# Designing a nanobody against an XRE family regulator

The starting design was a 119-residue nanobody (VHH), modelled against a bacterial XRE family transcriptional regulator. None of these binders was made or assayed, so every structure and binding effect is a prediction.

Target: MSVSYKKLWIHLIEKNMKRTDLIKLTGITSNTLANMGKDEYISMKNLERICKAMNLTPSDILEFVED

Starting nanobody: QVQLQESGGGLVQAGGSLRLSCAASGTIVSINPMGWYRQAPGKQREWVAGILISGRTVYADFVKGRFTISRDNAKNTVFLQMNSLKPEDTAVYYCNRLFTSRGESADPWGKGTQVTVSS

Predicted structure:
Amino acid sequence: MSVSYKKLWIHLIEKNMKRTDLIKLTGITSNTLANMGKDEYISMKNLERICKAMNLTPSDILEFVED
Amino acid sequence: QVQLQESGGGLVQAGGSLRLSCAASGTIVSINPMGWYRQAPGKQREWVAGILISGRTVYADFVKGRFTISRDNAKNTVFLQMNSLKPEDTAVYYCNRLFTSRGESADPWGKGTQVTVSS
């Protein structure tokens, strides 16, 4: 079981927004953004920051995928 | 279904200013991140600015401090103050929710408001 943030990237692509704009939108760090780009797990606190800032649910941000 | 009506565009000389308005038919401005977008002829619609539920603002790199997004939650209205306008800012400007959950229907785009910047 692993994580994918593809849903989040699609939101940004659809708006012609850069992934680095996510830092300004949500207040996450550049290290957290880099980890998400590698499909690594993030803290629940960082997930909360993203969801509240963007008015999205966790299911809009990530999905768990089979290895 | 939310309807969006943009206004305030026009013809202006380079270096000039315009203030755009976006009236929404429902109570969406206070409970959603809102954004401004633009589309020049023959180009894809691109994001310009956003305002989050908290009131925090964010801008595309090309804005470079020239535009300011704001809102009036009581009037369900979003604004874009555009200063130091350049000919490359010529486009139809639209507002909409910044993000929509995958389980929701996308809001329809309004007619937009034309901004034309002459050299």

Numbering is sequential along each chain, not by an antibody scheme. Residues are the binder's unless marked as the target's.

At the start, F99 in CDR3 sat among target L12, M17, L25, M54 and L56, while S101 and the R102 backbone hydrogen-bonded to target D60. CDR1 met target M54 and N55, CDR2 lay along target K24, L25 and N55, and the framework reached target K15, M17, K18 and D21. Each candidate was made from, and compared with, the best design so far, the incumbent.

## 1. R56W+R102L+G103S

R56 in CDR2 hydrogen-bonded to the target K24 backbone. In CDR3, R102 bound target D60 through its backbone, and G103 had no lasting contact. The candidate came out ahead in the prediction and became the incumbent.

L102 kept the backbone bond and added contact with target K7 and H11, while W56 only grazed target K24 and S103 brushed target D60. R97 and W109 gained contact with target K15. Shedding arginines near a lysine-rich surface may have helped, though no change was isolated.

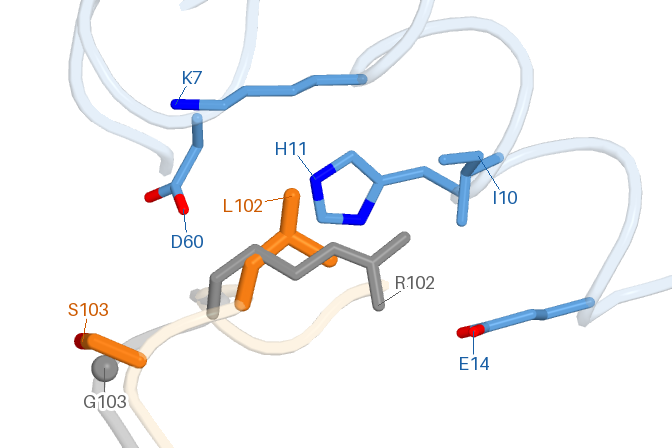
R102L and G103S near target K7, H11 and D60, with old side chains gray, new ones orange and target residues blue. In every panel, a dashed line is a polar contact in that particular model; the text goes by what most predictions agree on, which may be fewer bonds.

## 2. L52T+Y59F+F99Y

In CDR2, L52 rested against target L25 and A53, and the Y59 backbone bonded to target K24. F99 occupied its largely nonpolar patch. The modelled interaction got much weaker.

No reliable placement emerged. Bringing hydroxyls to nonpolar contacts at 52 and 99 could have been costly.

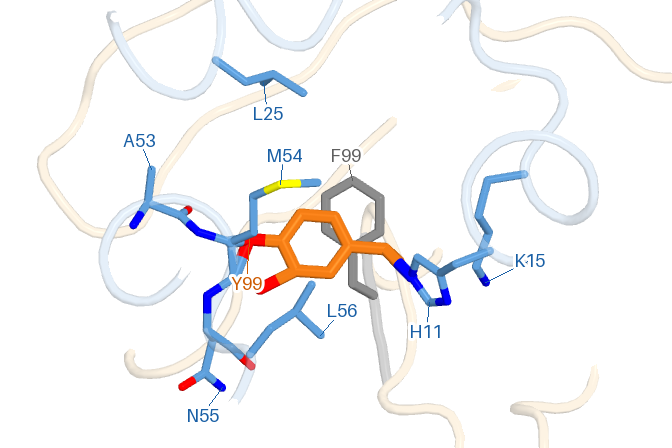
F99Y with target H11, L25, M54 and L56.

## 3. V58T+Y59N+T100D

V58 in CDR2 lay against target K24 and L25, beside Y59 and its backbone bond. T100 in CDR3 skimmed target H11 and L56. This candidate underperformed badly in silico.

Its position on the target was uncertain. A charge beside the nonpolar patch or the loss of the ring at 59 might have been responsible.

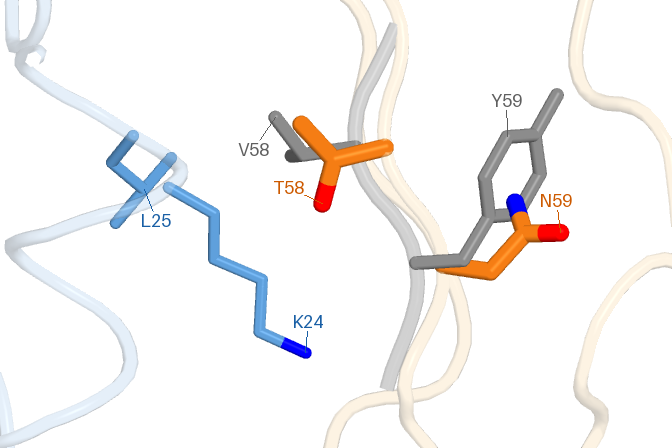
V58T and Y59N near target K24 and L25, with the candidate overlaid on the earlier pose.

## 4. L52F+L98I+S101R

L52 touched target L25 and A53. In CDR3, the L98 backbone bonded to target K15, and S101 to target D60. The result was expected to be a far weaker binder.

The model settled on no clear arrangement. Arginine can pair with aspartate, but may have been too long to replace serine here.

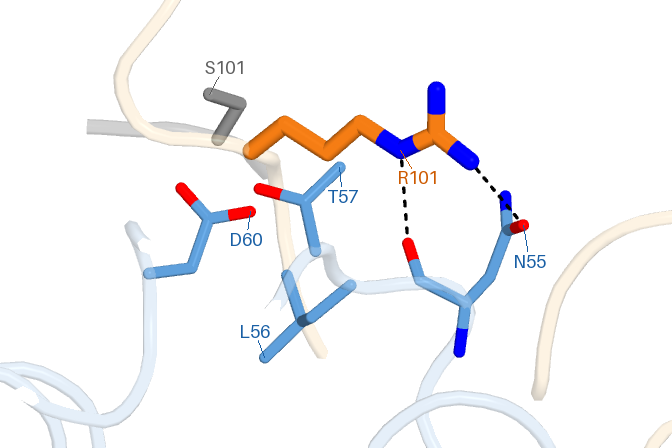
S101R with target N55, L56, T57 and D60.

## 5. I53T

I53 in CDR2 leaned on target N55. The change was computed to be unfavorable.

T53 kept no persistent contact, suggesting that the smaller, more polar side chain no longer covered this surface.

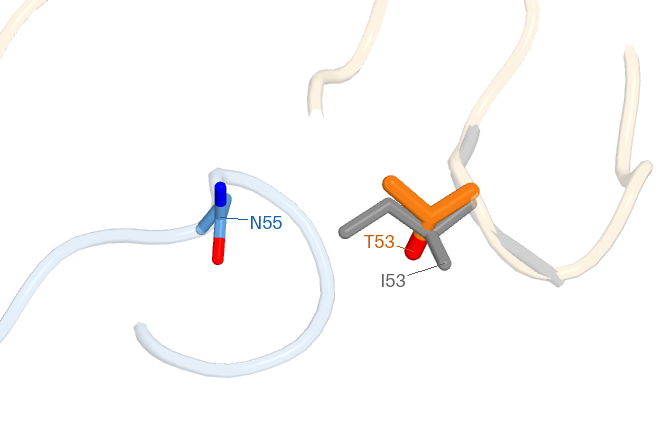
I53T beside target N55.

## 6. I31L+S101I+L102F

The I31 backbone in CDR1 bonded to target N55. S101 and the L102 backbone held target D60, and L102 also touched target K7 and H11. The candidate fell far behind in the prediction.

It had no dependable pose. Isoleucine lacks serine's hydroxyl, a plausible cost that could not be separated from the other changes.

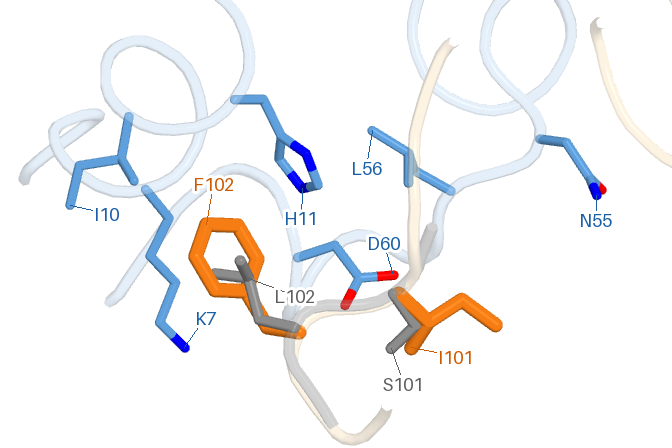
L102F and S101I near target K7, H11 and D60.

## 7. P33Y+F99W+L102Q

P33 in CDR1 sat against target M54 and N55, F99 filled the nonpolar patch, and L102 contacted target K7, H11 and D60. The combination was computed to be strongly unfavorable.

The complex could not be modelled with confidence. Larger side chains at 33 and 99 may have crowded target M54.

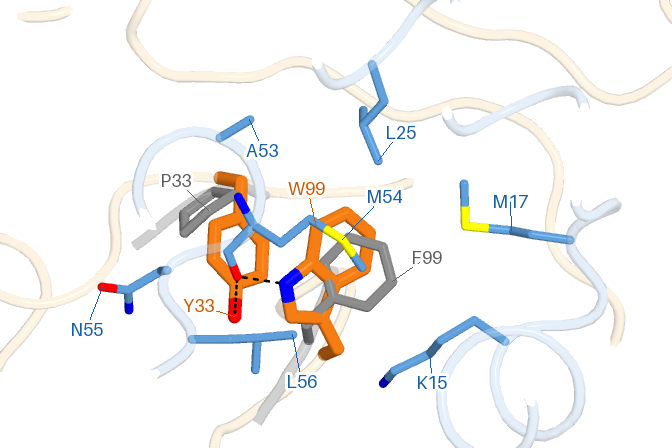
F99W and P33Y with target M17, M54, N55 and L56.

## 8. N32H+L98R+T100I

N32 in CDR1 lightly touched target N55, the L98 backbone bonded to target K15, and T100 grazed target H11 and L56. A much weaker binder was expected from this set.

Its placement was unresolved. Arginine at 98 could have been repelled by target K15.

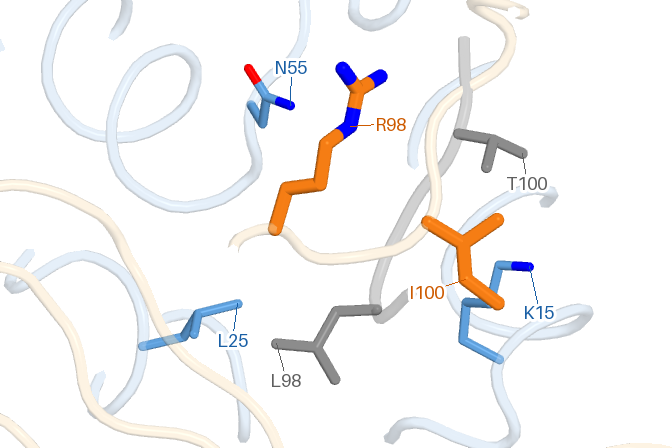
T100I and L98R near target K15, L25 and N55.

## 9. L52N+L98I+T100A

L52 covered target L25 and A53, L98 made its backbone bond to target K15, and T100 skimmed target H11 and L56. The modelled interaction weakened sharply.

No trustworthy pose was found. Asparagine seemed a poor match for a nonpolar contact, and isoleucine's branching near the backbone might have strained CDR3.

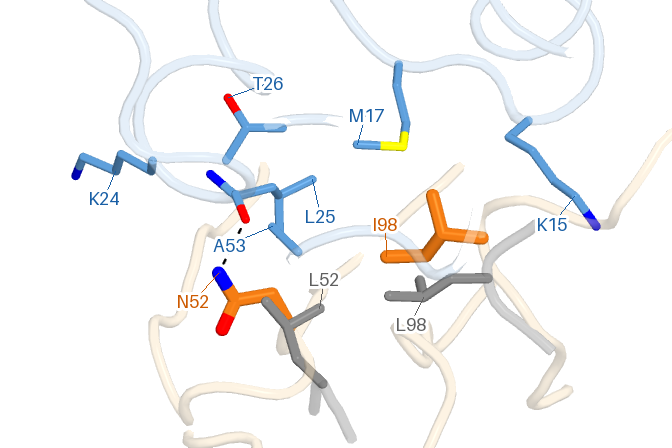
L52N and L98I with target K15, M17, L25 and A53.

## 10. S54N+V58T+D107S

V58 rested on target K24 and L25. Neither S54 in CDR2 nor D107 in CDR3 had a regular partner. This candidate outperformed the incumbent by a wide margin in silico and replaced it.

The nanobody shifted. T58 hydrogen-bonded to the target K15 backbone, N54 brushed target K24 and L25, and S107 stayed free. W47 gained contact with target K15 and N16, and N32 with target N55, while I31 and P33 left target N55 and Y37 left target K15.

Threonine adds a hydroxyl to valine's shape, which may have anchored the new pose. However, V58T was also in candidate 3, so it cannot take the credit alone.

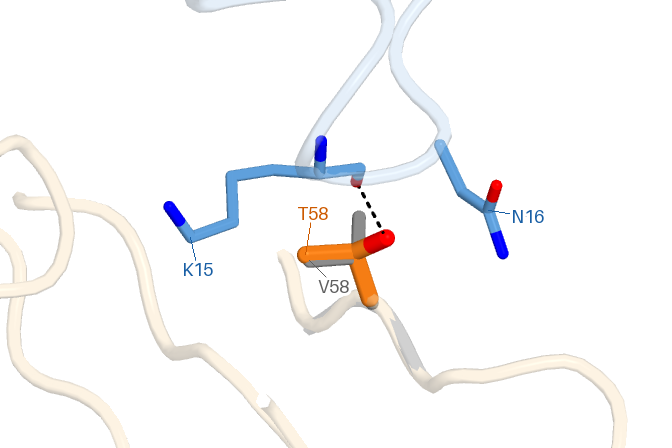
V58T near target K15 and N16, with the earlier binder overlaid on the candidate's pose.

## 11. N54I+L98I+L102F

N54 grazed target K24 and L25. L98 now lay against target K15 as well as bonding to it, and the L102 backbone held target D60. The prediction put this candidate far behind.

Its binding mode was uncertain. L98I and L102F had both appeared in poorly performing sets before, but never alone.

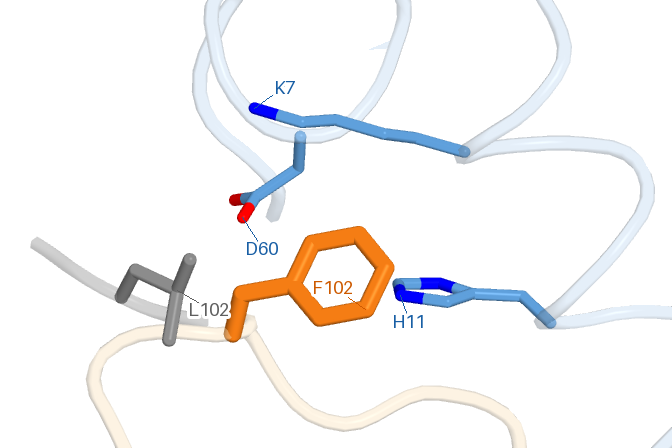
L102F with target K7, H11 and D60.

## 12. Y59F+F99L+L102V

The Y59 backbone now bonded to target N16, F99 nestled among target H11, K15, M17, M54 and L56, and L102 held target D60. These changes were computed to be highly unfavorable.

No convincing complex formed in the model. Leucine may have underfilled the space that suited phenylalanine.

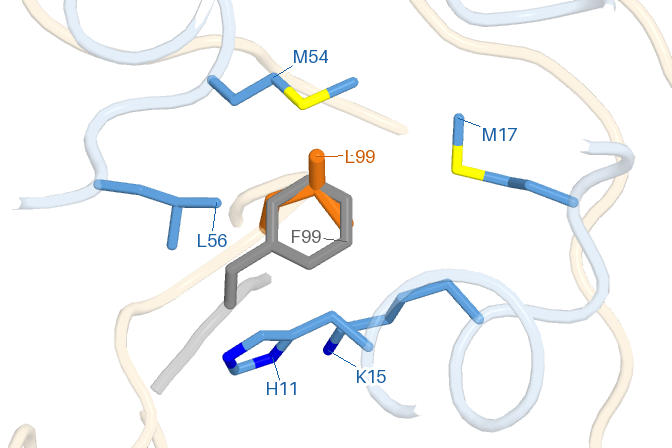
F99L among target H11, K15, M17, M54 and L56.

## 13. S101P

S101 hydrogen-bonded to target D60. With proline there, the modelled interaction got much weaker.

P101 lay against target L56, and the bond was gone. Proline donates no hydrogen bond and restricts the backbone. Together with the arginine and isoleucine candidates, this suggested a need for a small donor.

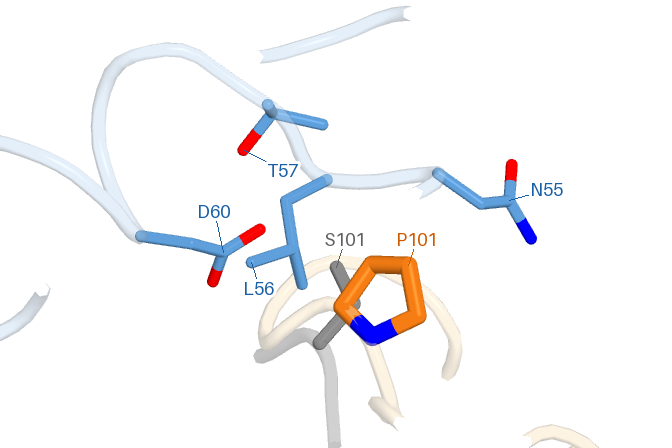
S101P with target N55, L56, T57 and D60.

## 14. A106G

A106 in CDR3 had no sustained contact with the target. The candidate underperformed severely in silico.

It lacked a reliable pose, which no direct contact explained. Glycine may have made the loop too flexible.

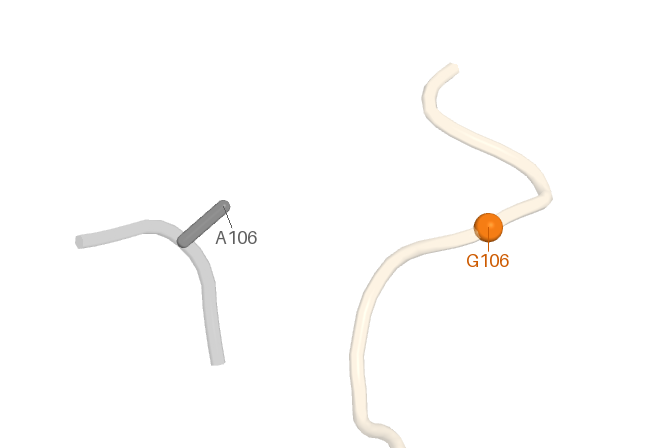
A106G overlaid on the earlier pose, with no target residue close enough to draw.

## 15. Y59S

Y59 bonded to target N16 through its backbone. The serine version was expected to be a weaker binder.

S59 kept that bond, and T58 gained one to the target N16 backbone, so the contacts did not explain the decline. The tyrosine may have supported the nanobody's own structure.

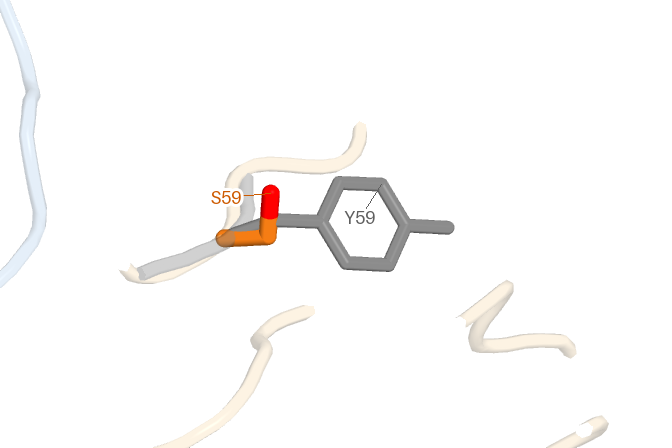
Y59S, with no target residue close enough to draw.

## 16. I31K

I31 in CDR1 no longer had a lasting target contact. The change came out ahead in the prediction and was kept.

K31 only brushed target K52, while R97 gained a hydrogen bond to the target N55 backbone. The benefit was probably indirect, since two lysines would not attract each other.

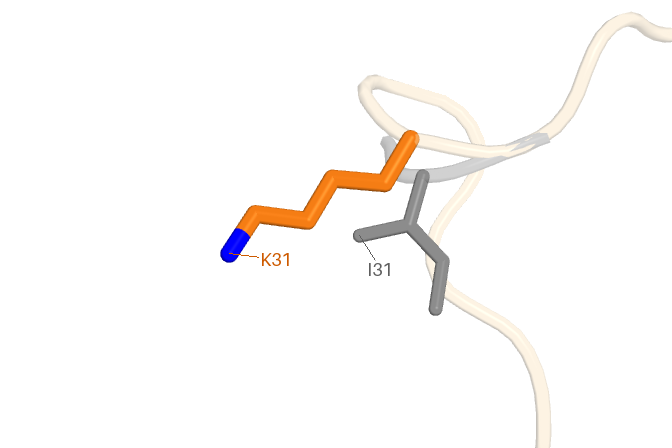
I31K, with no target residue close enough to draw.

## What the predictions favor for this target

Candidate 16 was the best overall, carrying I31K+S54N+R56W+V58T+R102L+G103S+D107S. It had a confidently modelled interface and was expected to be a far stronger binder than the start.

Final nanobody: QVQLQESGGGLVQAGGSLRLSCAASGTIVSKNPMGWYRQAPGKQREWVAGILINGWTTYADFVKGRFTISRDNAKNTVFLQMNSLKPEDTAVYYCNRLFTSLSESASPWGKGTQVTVSS

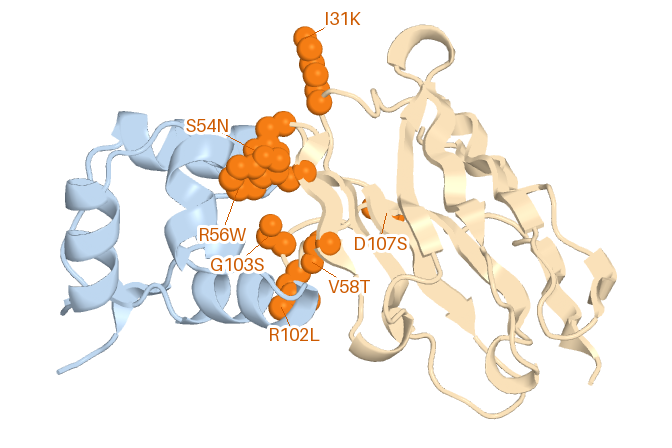
The final complex, with the target pale blue, the binder pale orange and side chains that differ from the start as orange spheres.

The predictions favored a nonpolar center, with F99 against target H11, K15, M17, M54 and L56. Around it, P33 met target M54, L52 met target M17 and L25, I53 met target A53, and W56 covered target D21 and K24.

Hydrogen bonds lined the edges. Small hydroxyl side chains suited them, with T58 at the target K15 backbone, S101 at target D60, and S103 at target T57, S59 and D60. N32 and R97 held target N55, and D61 held target N16. The backbones of Y59, L98 and L102 bonded to target N16, K15 and D60, respectively.

Single changes favored lysine at 31 and argued against threonine at 53, serine at 59, proline at 101 and glycine at 106. Replacing L52, L98 or F99 also looked best avoided, though those positions were only ever changed alongside others.